Biochemist: The target is gluconokinase from Arthrobacter: MAHSKLKGKKLPPMVVMGVSGSGKSTIGSLLGESLQVPYVEGDELHSDAGVGKMKAGQALDDADREPWLRRVGGLLKERNDDGTSVVVACSALKRSYRDVLCGYVSETVFIHLEGSREVIAARLSQREHAYMPKDLLDSQIKALESLVDDESAIIVDIDQSPEEVVRDIEEQLVTLTDTSADVPDEH

The starting design is a 66-residue minibinder: MKRTRSYEITKSEFINFLLFFGDGDFEFWKDEKNDRKFALTRLSKNLYLLMSNKGGEFTYRLIEED

The two are predicted to dock like this:
């Protein structure tokens, strides 16, 4: 139902975000396929920046992330300008990162794959693989800065099937593109 | 000719690198013969993080492919 309402519409660029284990690649790929919009893994956009530091056992900081943010933003702008749109999976956990991306395309929609700590932990440590260190997830949750009311955002609960998640996203996209895309609705 | 290099890293480095890049999901498998479990995630085109667990003892590696 929602999919048919989106058919033929110009869609804003979309960033699928969330902590590791939230399903960014799975959902991003399925969403791109459903909407007939190119899907891009954010990890394909990294340059060699920071590789030398990683090999030397040095921590990476926010300044090390800037070249990557510029490449993601540039892709968003290119796809918005040519009207094809794009779905990018990337960890846009901090508001400052999202602000940089919106500086490239103000219409960018952030899709937050949200789940309880328990749901995400279960996905990261499937029953047979339950040896993931528990504090790996805690560090990502700590870094996450929640989407706020002034951001163009879709929040989706991941405690459902991937197909249900995609349908939920598409329903929310209809709402966003009907109200923000063309003309203020009065009356 | 493709090469694979690995670098042992600390848990703290593993977490930091994952927070920096960690856009993808983990792939899991186990080696039952050696009682060893693995989790792999791709950081970028040529770069991966590998975690392994044997009897509760974790090791962390950065994997680079040419």
């Amino acid at each position: 139902m929602a999919h048919s309402k989106l058919k033929g519409k110009k869609l804003p660029p979309m960033v699928v975000m969330g902590v590791s284990g939230s399903g960014k690649s799975t959902i991003g790929s399925l969403l791109g396929e459903s909407l007939q919009v190119p899907y891009v893994e954010g990890d394909e956009l990294h340059s060699d920046a920071g590789v030398g530091k990683m090999k030397a056992g040095q921590a990476l900081d926010d300044a090390d992330r800037e070249p990557w943010l510029r490449r993601v933003g540039g892709l968003l702008k290119e796809r918005n300008d040519d009207g094809t749109s794009v779905v990018v999976a990337c960890s846009a956990l901090k508001r400052s990162y999202r602000d940089v991306l919106c500086g490239y395309v103000s219409e960018t929609v952030f899709i937050h794959l949200e789940g309880s700590r328990e749901v995400i932990a279960a996905r990261l440590s499937q029953r047979e693989h339950a040896y993931m260190p528990k504090d790996l997830l805690d560090s990502q949750i700590k870094a996450l800065e929640s989407l706020v009311d002034d951001e163009s955002a879709i929040i989706v609960d991941i405690d459902q099937s991937p197909e249900e998640v995609v349908r939920d996203i598409e329903e929310q996209l209809v709402t966003l593109t009907d109200t923000s895309a063309d003309v203020p609705d009065e009356h | 000719m493709k090469r694979t290099r690995s670098y042992e890293i600390t848990k703290s480095e593993f977490i930091n690198f994952l927070l920096f890049f960690g856009d993808g999901d983990f792939e899991f498998w186990k080696d039952e013969k050696n009682d060893r479990k693995f989790a792999l995630t791709r950081l970028s085109k040529n770069l991966y993080l590998l975690m392994s667990n044997k009897g509760g003892e974790f090791t962390y590696r950065l994997i680079e492919e040419d």

Where do they meet?

Structural biologist: The binder's first helix lies against the target's M54, L60, R65 and L136. The following loop reaches target S91, and the binder's strands cover target K55 and Y131 to P133. All structures and binding effects here are computed, not measured.

Biochemist: With the start as our reference, do L18A, D23N, F28K and L43R give better affinity?

Structural biologist: No, predicted affinity is poorer. In the reference, L18 touches target L136, D23 hydrogen-bonds to target D43 and S91, and F28 rests on target L124 and M132, while L43 hardly participates. Lost hydrophobic packing may matter, but the variant has no reliable pose to check.

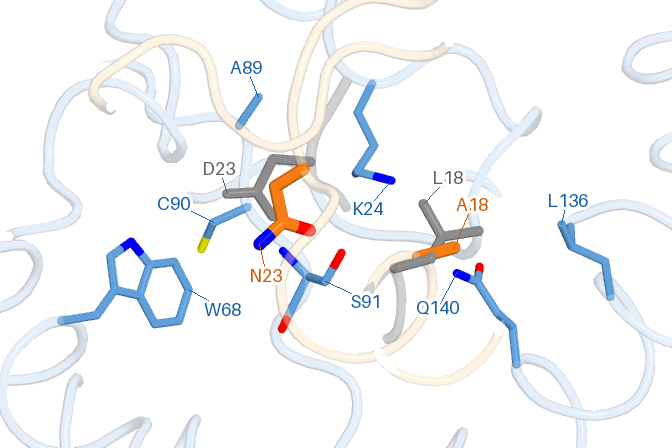
Binder D23N and L18A, overlaid on the earlier pose near target S91 and L136, with old side chains gray, new ones orange and target residues blue. Here and below, any dashes link polar atoms that lie close in one sampled model; the description keeps to bonds found in a majority of the models.

Biochemist: I'm tempted to drop K11I, F21V, F28W and L62D. Would I miss a better binder?

Structural biologist: No, predicted binding falls sharply. The mutations remove K11's salt bridge to target D135, shrink F21 against target H46, M54 and L60, enlarge F28, and put a charge where L62 meets target M54 and K55. The new pose is too uncertain to assign blame.

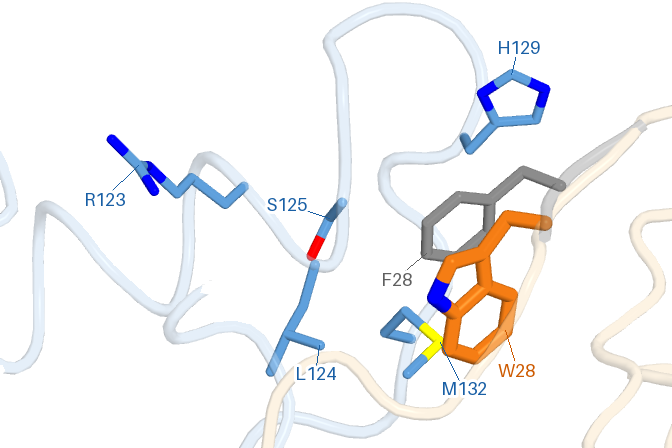
Binder F28W, overlaid on the earlier pose near target L124, H129 and M132.

Biochemist: K11E, F20R, K30Y and L47R: keep or toss?

Structural biologist: Toss; modelled binding is far worse, again without a trustworthy pose. Both lysines had salt bridges, to target D135 and E128. F20 lay against target L60, D64 and R65, and L47 against target V51, where arginines may fit poorly.

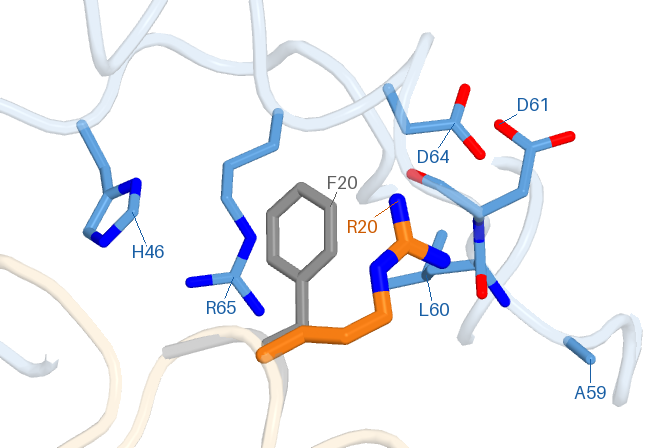
Binder F20R, overlaid on the earlier pose near target L60, D64 and R65.

Biochemist: Does F17Y improve affinity?

Structural biologist: Yes, by a large predicted margin, and it becomes the reference. This helix residue keeps its ring against target M54, Q58 and L60 and adds hydrogen bonds to the backbone of M54 and Q58. The hydroxyl probably anchors a ring that already fits.

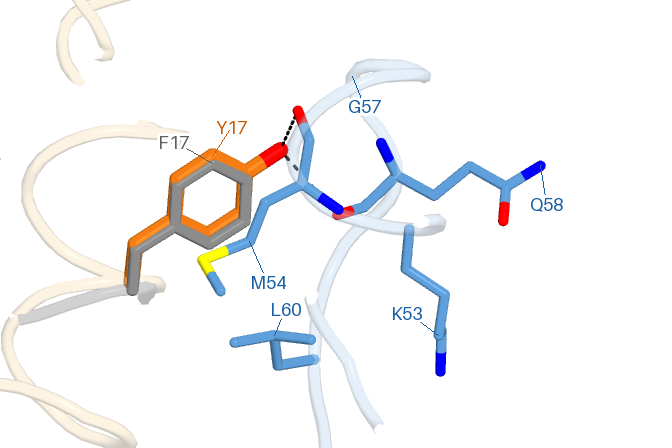
Binder F17Y beside target M54, Q58 and L60.

Biochemist: Would skipping I15L cost me a better binder?

Structural biologist: No, it is predicted to bind about the same, so I15 stays. Leucine keeps the helix's contact with target L136 but not with D135, and binder F14 slips off L136. Either hydrophobic shape seems acceptable.

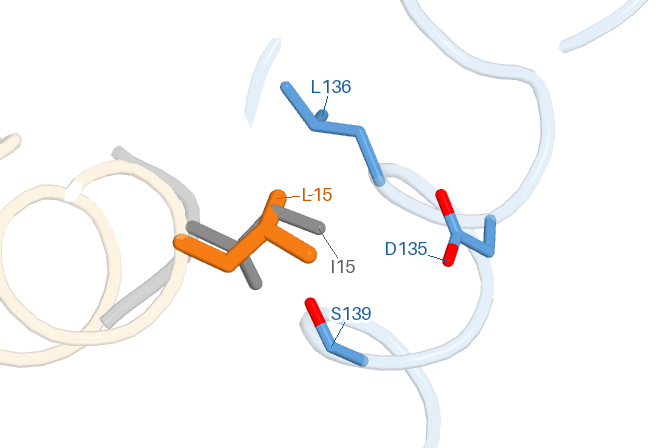
Binder I15L beside target D135 and L136.

Biochemist: Keep or toss E13Q, F20I, S44M and F58Y?

Structural biologist: Keep; predicted binding improves, making this the reference. On the helix, Q13 adds a hydrogen bond to target G57's backbone, while I20 retains packing on target L60 and D61 and the backbone bond to R65. On the strands, M44 packs against target H46 and V51, which serine did not, and Y58 touches target P133 as well as Y131. They arrive together, so none gets sole credit.

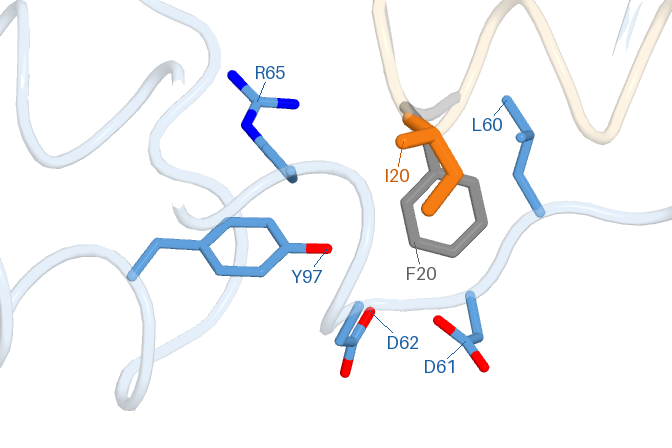
Binder F20I beside target L60, D61 and R65.

Biochemist: Do I15Q, Y17F, L19Q and E64K beat that reference?

Structural biologist: No, computed affinity is much poorer. Q15 still touches target L136, but F17 loses the hydrogen bond to target Q58, Q19 gives up leucine's packing on target Q140 and A143, and K64 forfeits the salt bridge to target K55. Losing the hydroxyl probably contributes, given F17Y's effect alone.

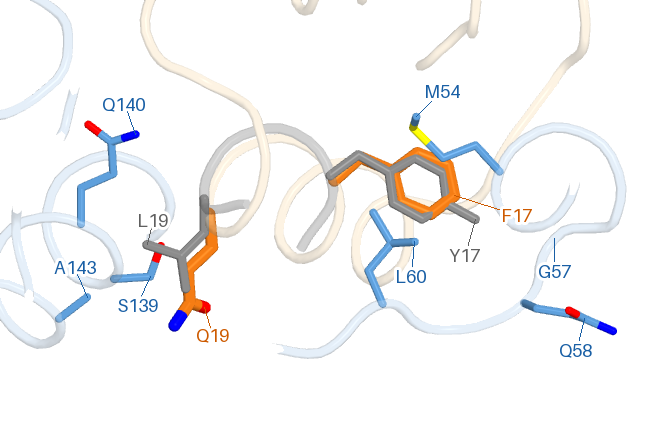
Binder Y17F and L19Q beside target M54, Q58, Q140 and A143.

Biochemist: Suppose I drop F14M, F28R, R42E and K45L. Am I missing anything?

Structural biologist: No, predicted binding declines. Binder residue 14 shifts from target L136 to M132. R28 only grazes target E128, where phenylalanine covered L124 and H129. E42 loses arginine's salt bridge to target D43, and position 45 contributes little either way. Both packing and charge pairing may suffer.

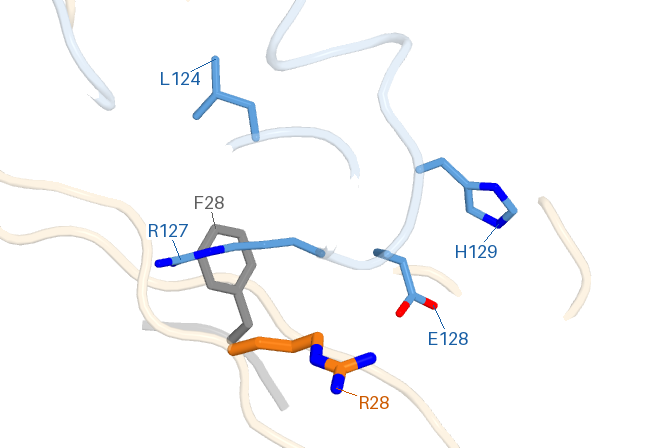
Binder F28R beside target L124, E128 and H129.

Biochemist: I20N: keep or toss?

Structural biologist: Toss; modelled binding worsens. Asparagine retains the backbone bond to target R65 and still touches target L60, trading contact with D61 for R65. Since the contacts change little, I infer that a nonpolar side chain suits L60 better than an amide does.

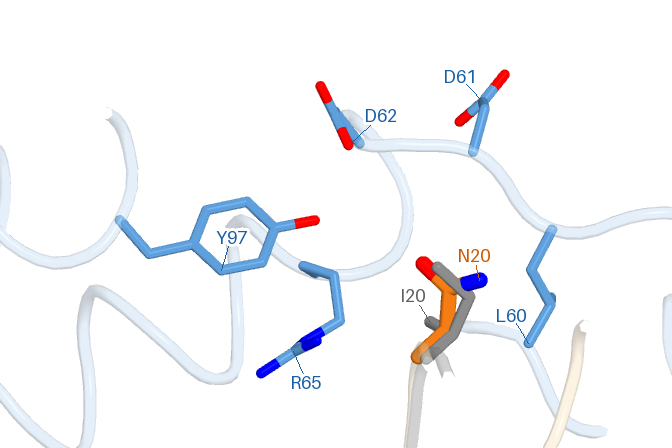
Binder I20N beside target L60, D61 and R65.

Biochemist: Does Y17V raise affinity?

Structural biologist: No, predicted affinity is lower. Valine still meets target M54 and L60 but loses both packing and hydrogen bonding with Q58. Binder Q13 also stops packing against target G57. Hydrophobicity apparently cannot replace tyrosine's reach and hydroxyl.

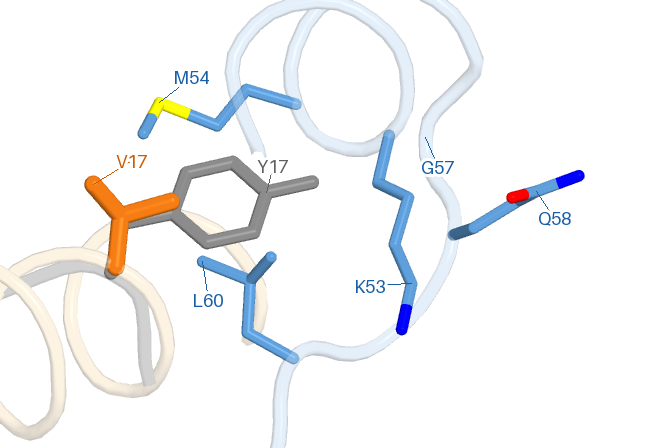
Binder Y17V beside target M54, Q58 and L60.

Biochemist: Would leaving out K11R, D23A, F28L and E64A mean missing a better binder?

Structural biologist: No, computed binding weakens. R11 preserves the salt bridge to target D135, and L28 keeps target L124 but loses H129. In the loop, A23 gives up aspartate's salt bridge to target R65 and hydrogen bonds to S91, while A64 cannot pair with target K55. The missing carboxylates are plausible causes, though neither is isolated.

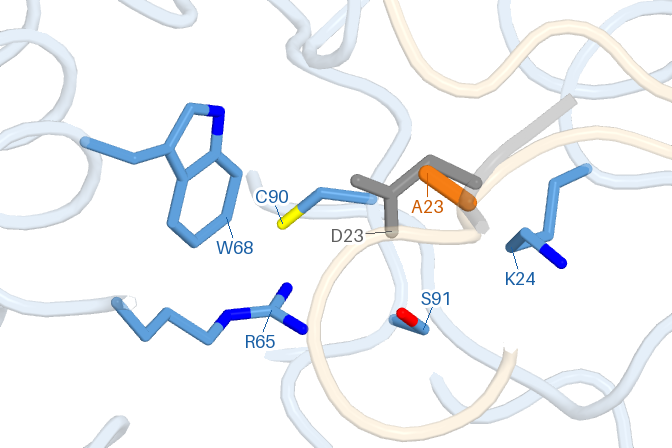
Binder D23A beside target R65, W68 and S91.

Biochemist: N16D, I20R, K45E and Y58F: keep or toss?

Structural biologist: Toss; predicted binding is far worse. D16 keeps its hydrogen bond to target L60 but loses the packing. R20 gains a salt bridge to target D62, yet sits near the like charge of target K94, and binder D23 loses its bridge to target R65. E45 remains marginal, and F58 exchanges target Y131 for M132. Crowded positive charge may outweigh the new pairing.

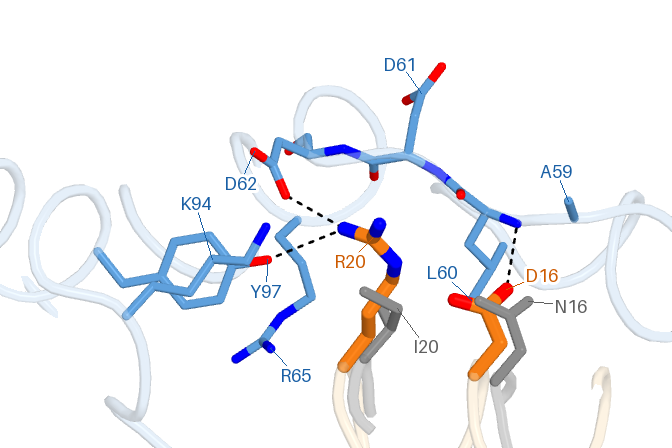
Binder I20R and N16D beside target L60, D62, R65 and K94.

Biochemist: Does F38Y give better affinity?

Structural biologist: No, predicted affinity is about equal, and the reference stands. Neither ring makes lasting contact with the target from this strand position, so the hydroxyl presumably has nothing to engage.

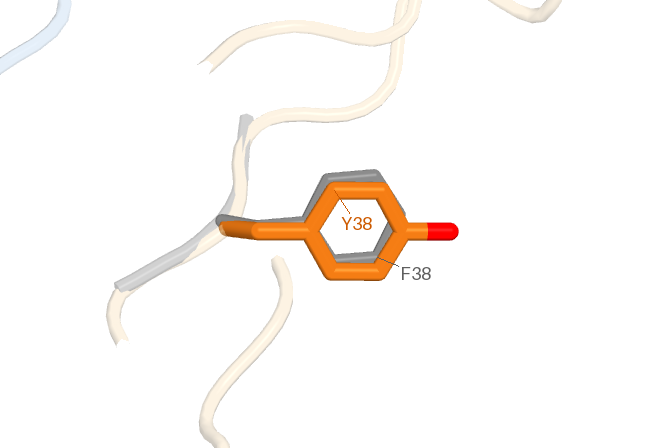
Binder F38Y, with no target residue close enough to draw.

Biochemist: If I drop S6A, do I lose a better binder?

Structural biologist: No, modelled binding is about the same, so S6 stays. It sits on the first strand, and neither serine nor alanine steadily touches the target.

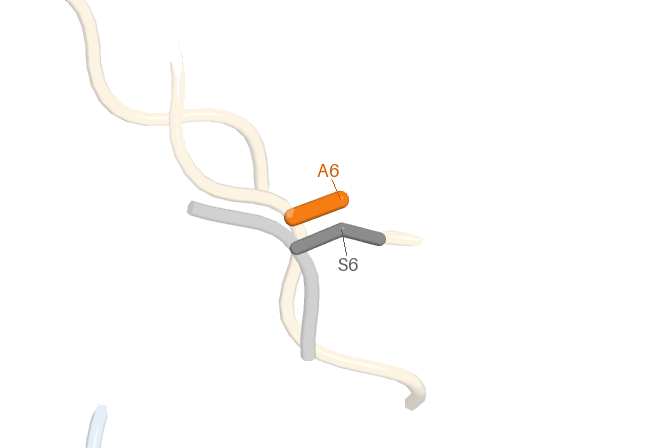
Binder S6A, with no target residue near enough to show.

Biochemist: Keep or toss F21M, K30Y, F38Y and T41L?

Structural biologist: Keep; predicted binding improves, and this becomes the reference. At the helix end, M21 keeps target M54, leaves G50 and L60, and gains packing and a backbone hydrogen bond with H46. Y30 rests on target H129, where lysine had no steady partner by this stage. Y38 and L41 only brush target Y131 and S20. F38Y made little difference alone, and K30Y earlier appeared in a much weaker combination, so I credit the set.

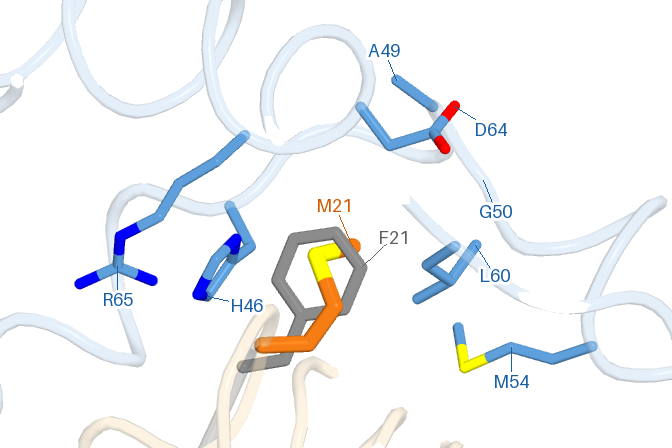
Binder F21M beside target H46, M54 and L60.

Biochemist: Which design is best overall?

Structural biologist: The one from that step, predicted to bind far better than the start, with a confidently modelled interface. It carries E13Q, F17Y, F20I, F21M, K30Y, F38Y, T41L, S44M and F58Y.

Its sequence is: MKRTRSYEITKSQFINYLLIMGDGDFEFWYDEKNDRKYALLRLMKNLYLLMSNKGGEYTYRLIEED

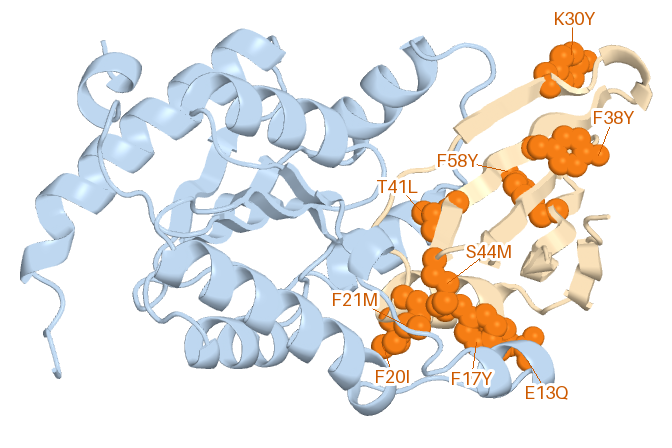
The final complex, with the target pale blue, the binder pale orange and side chains that differ from the start as orange spheres.

Biochemist: So what does this target want from a binder?

Structural biologist: The predictions most clearly favor tyrosine at binder position 17, packing on target M54 and L60 and hydrogen-bonding to Q58's backbone. At binder 20 they favor a nonpolar side chain against target L60, and at 15 either isoleucine or leucine serves against target L136.

On evidence from grouped mutations, they also favor hydrophobic binder residues at 14, 18 and 19 along target L136, Q140 and A143, methionines at 21 and 44 around target H46, and aromatics at 28, 30 and 58 over target L124 to P133. They support retaining binder K11, D23, R42 and E64 to pair with target D135, R65, D43 and K55, respectively.

Avoid shrinking binder Y17 or removing its hydroxyl, putting asparagine or probably arginine at 20, and trading hydrophobic contacts for charges. Expect little from changing only binder position 6 or 38.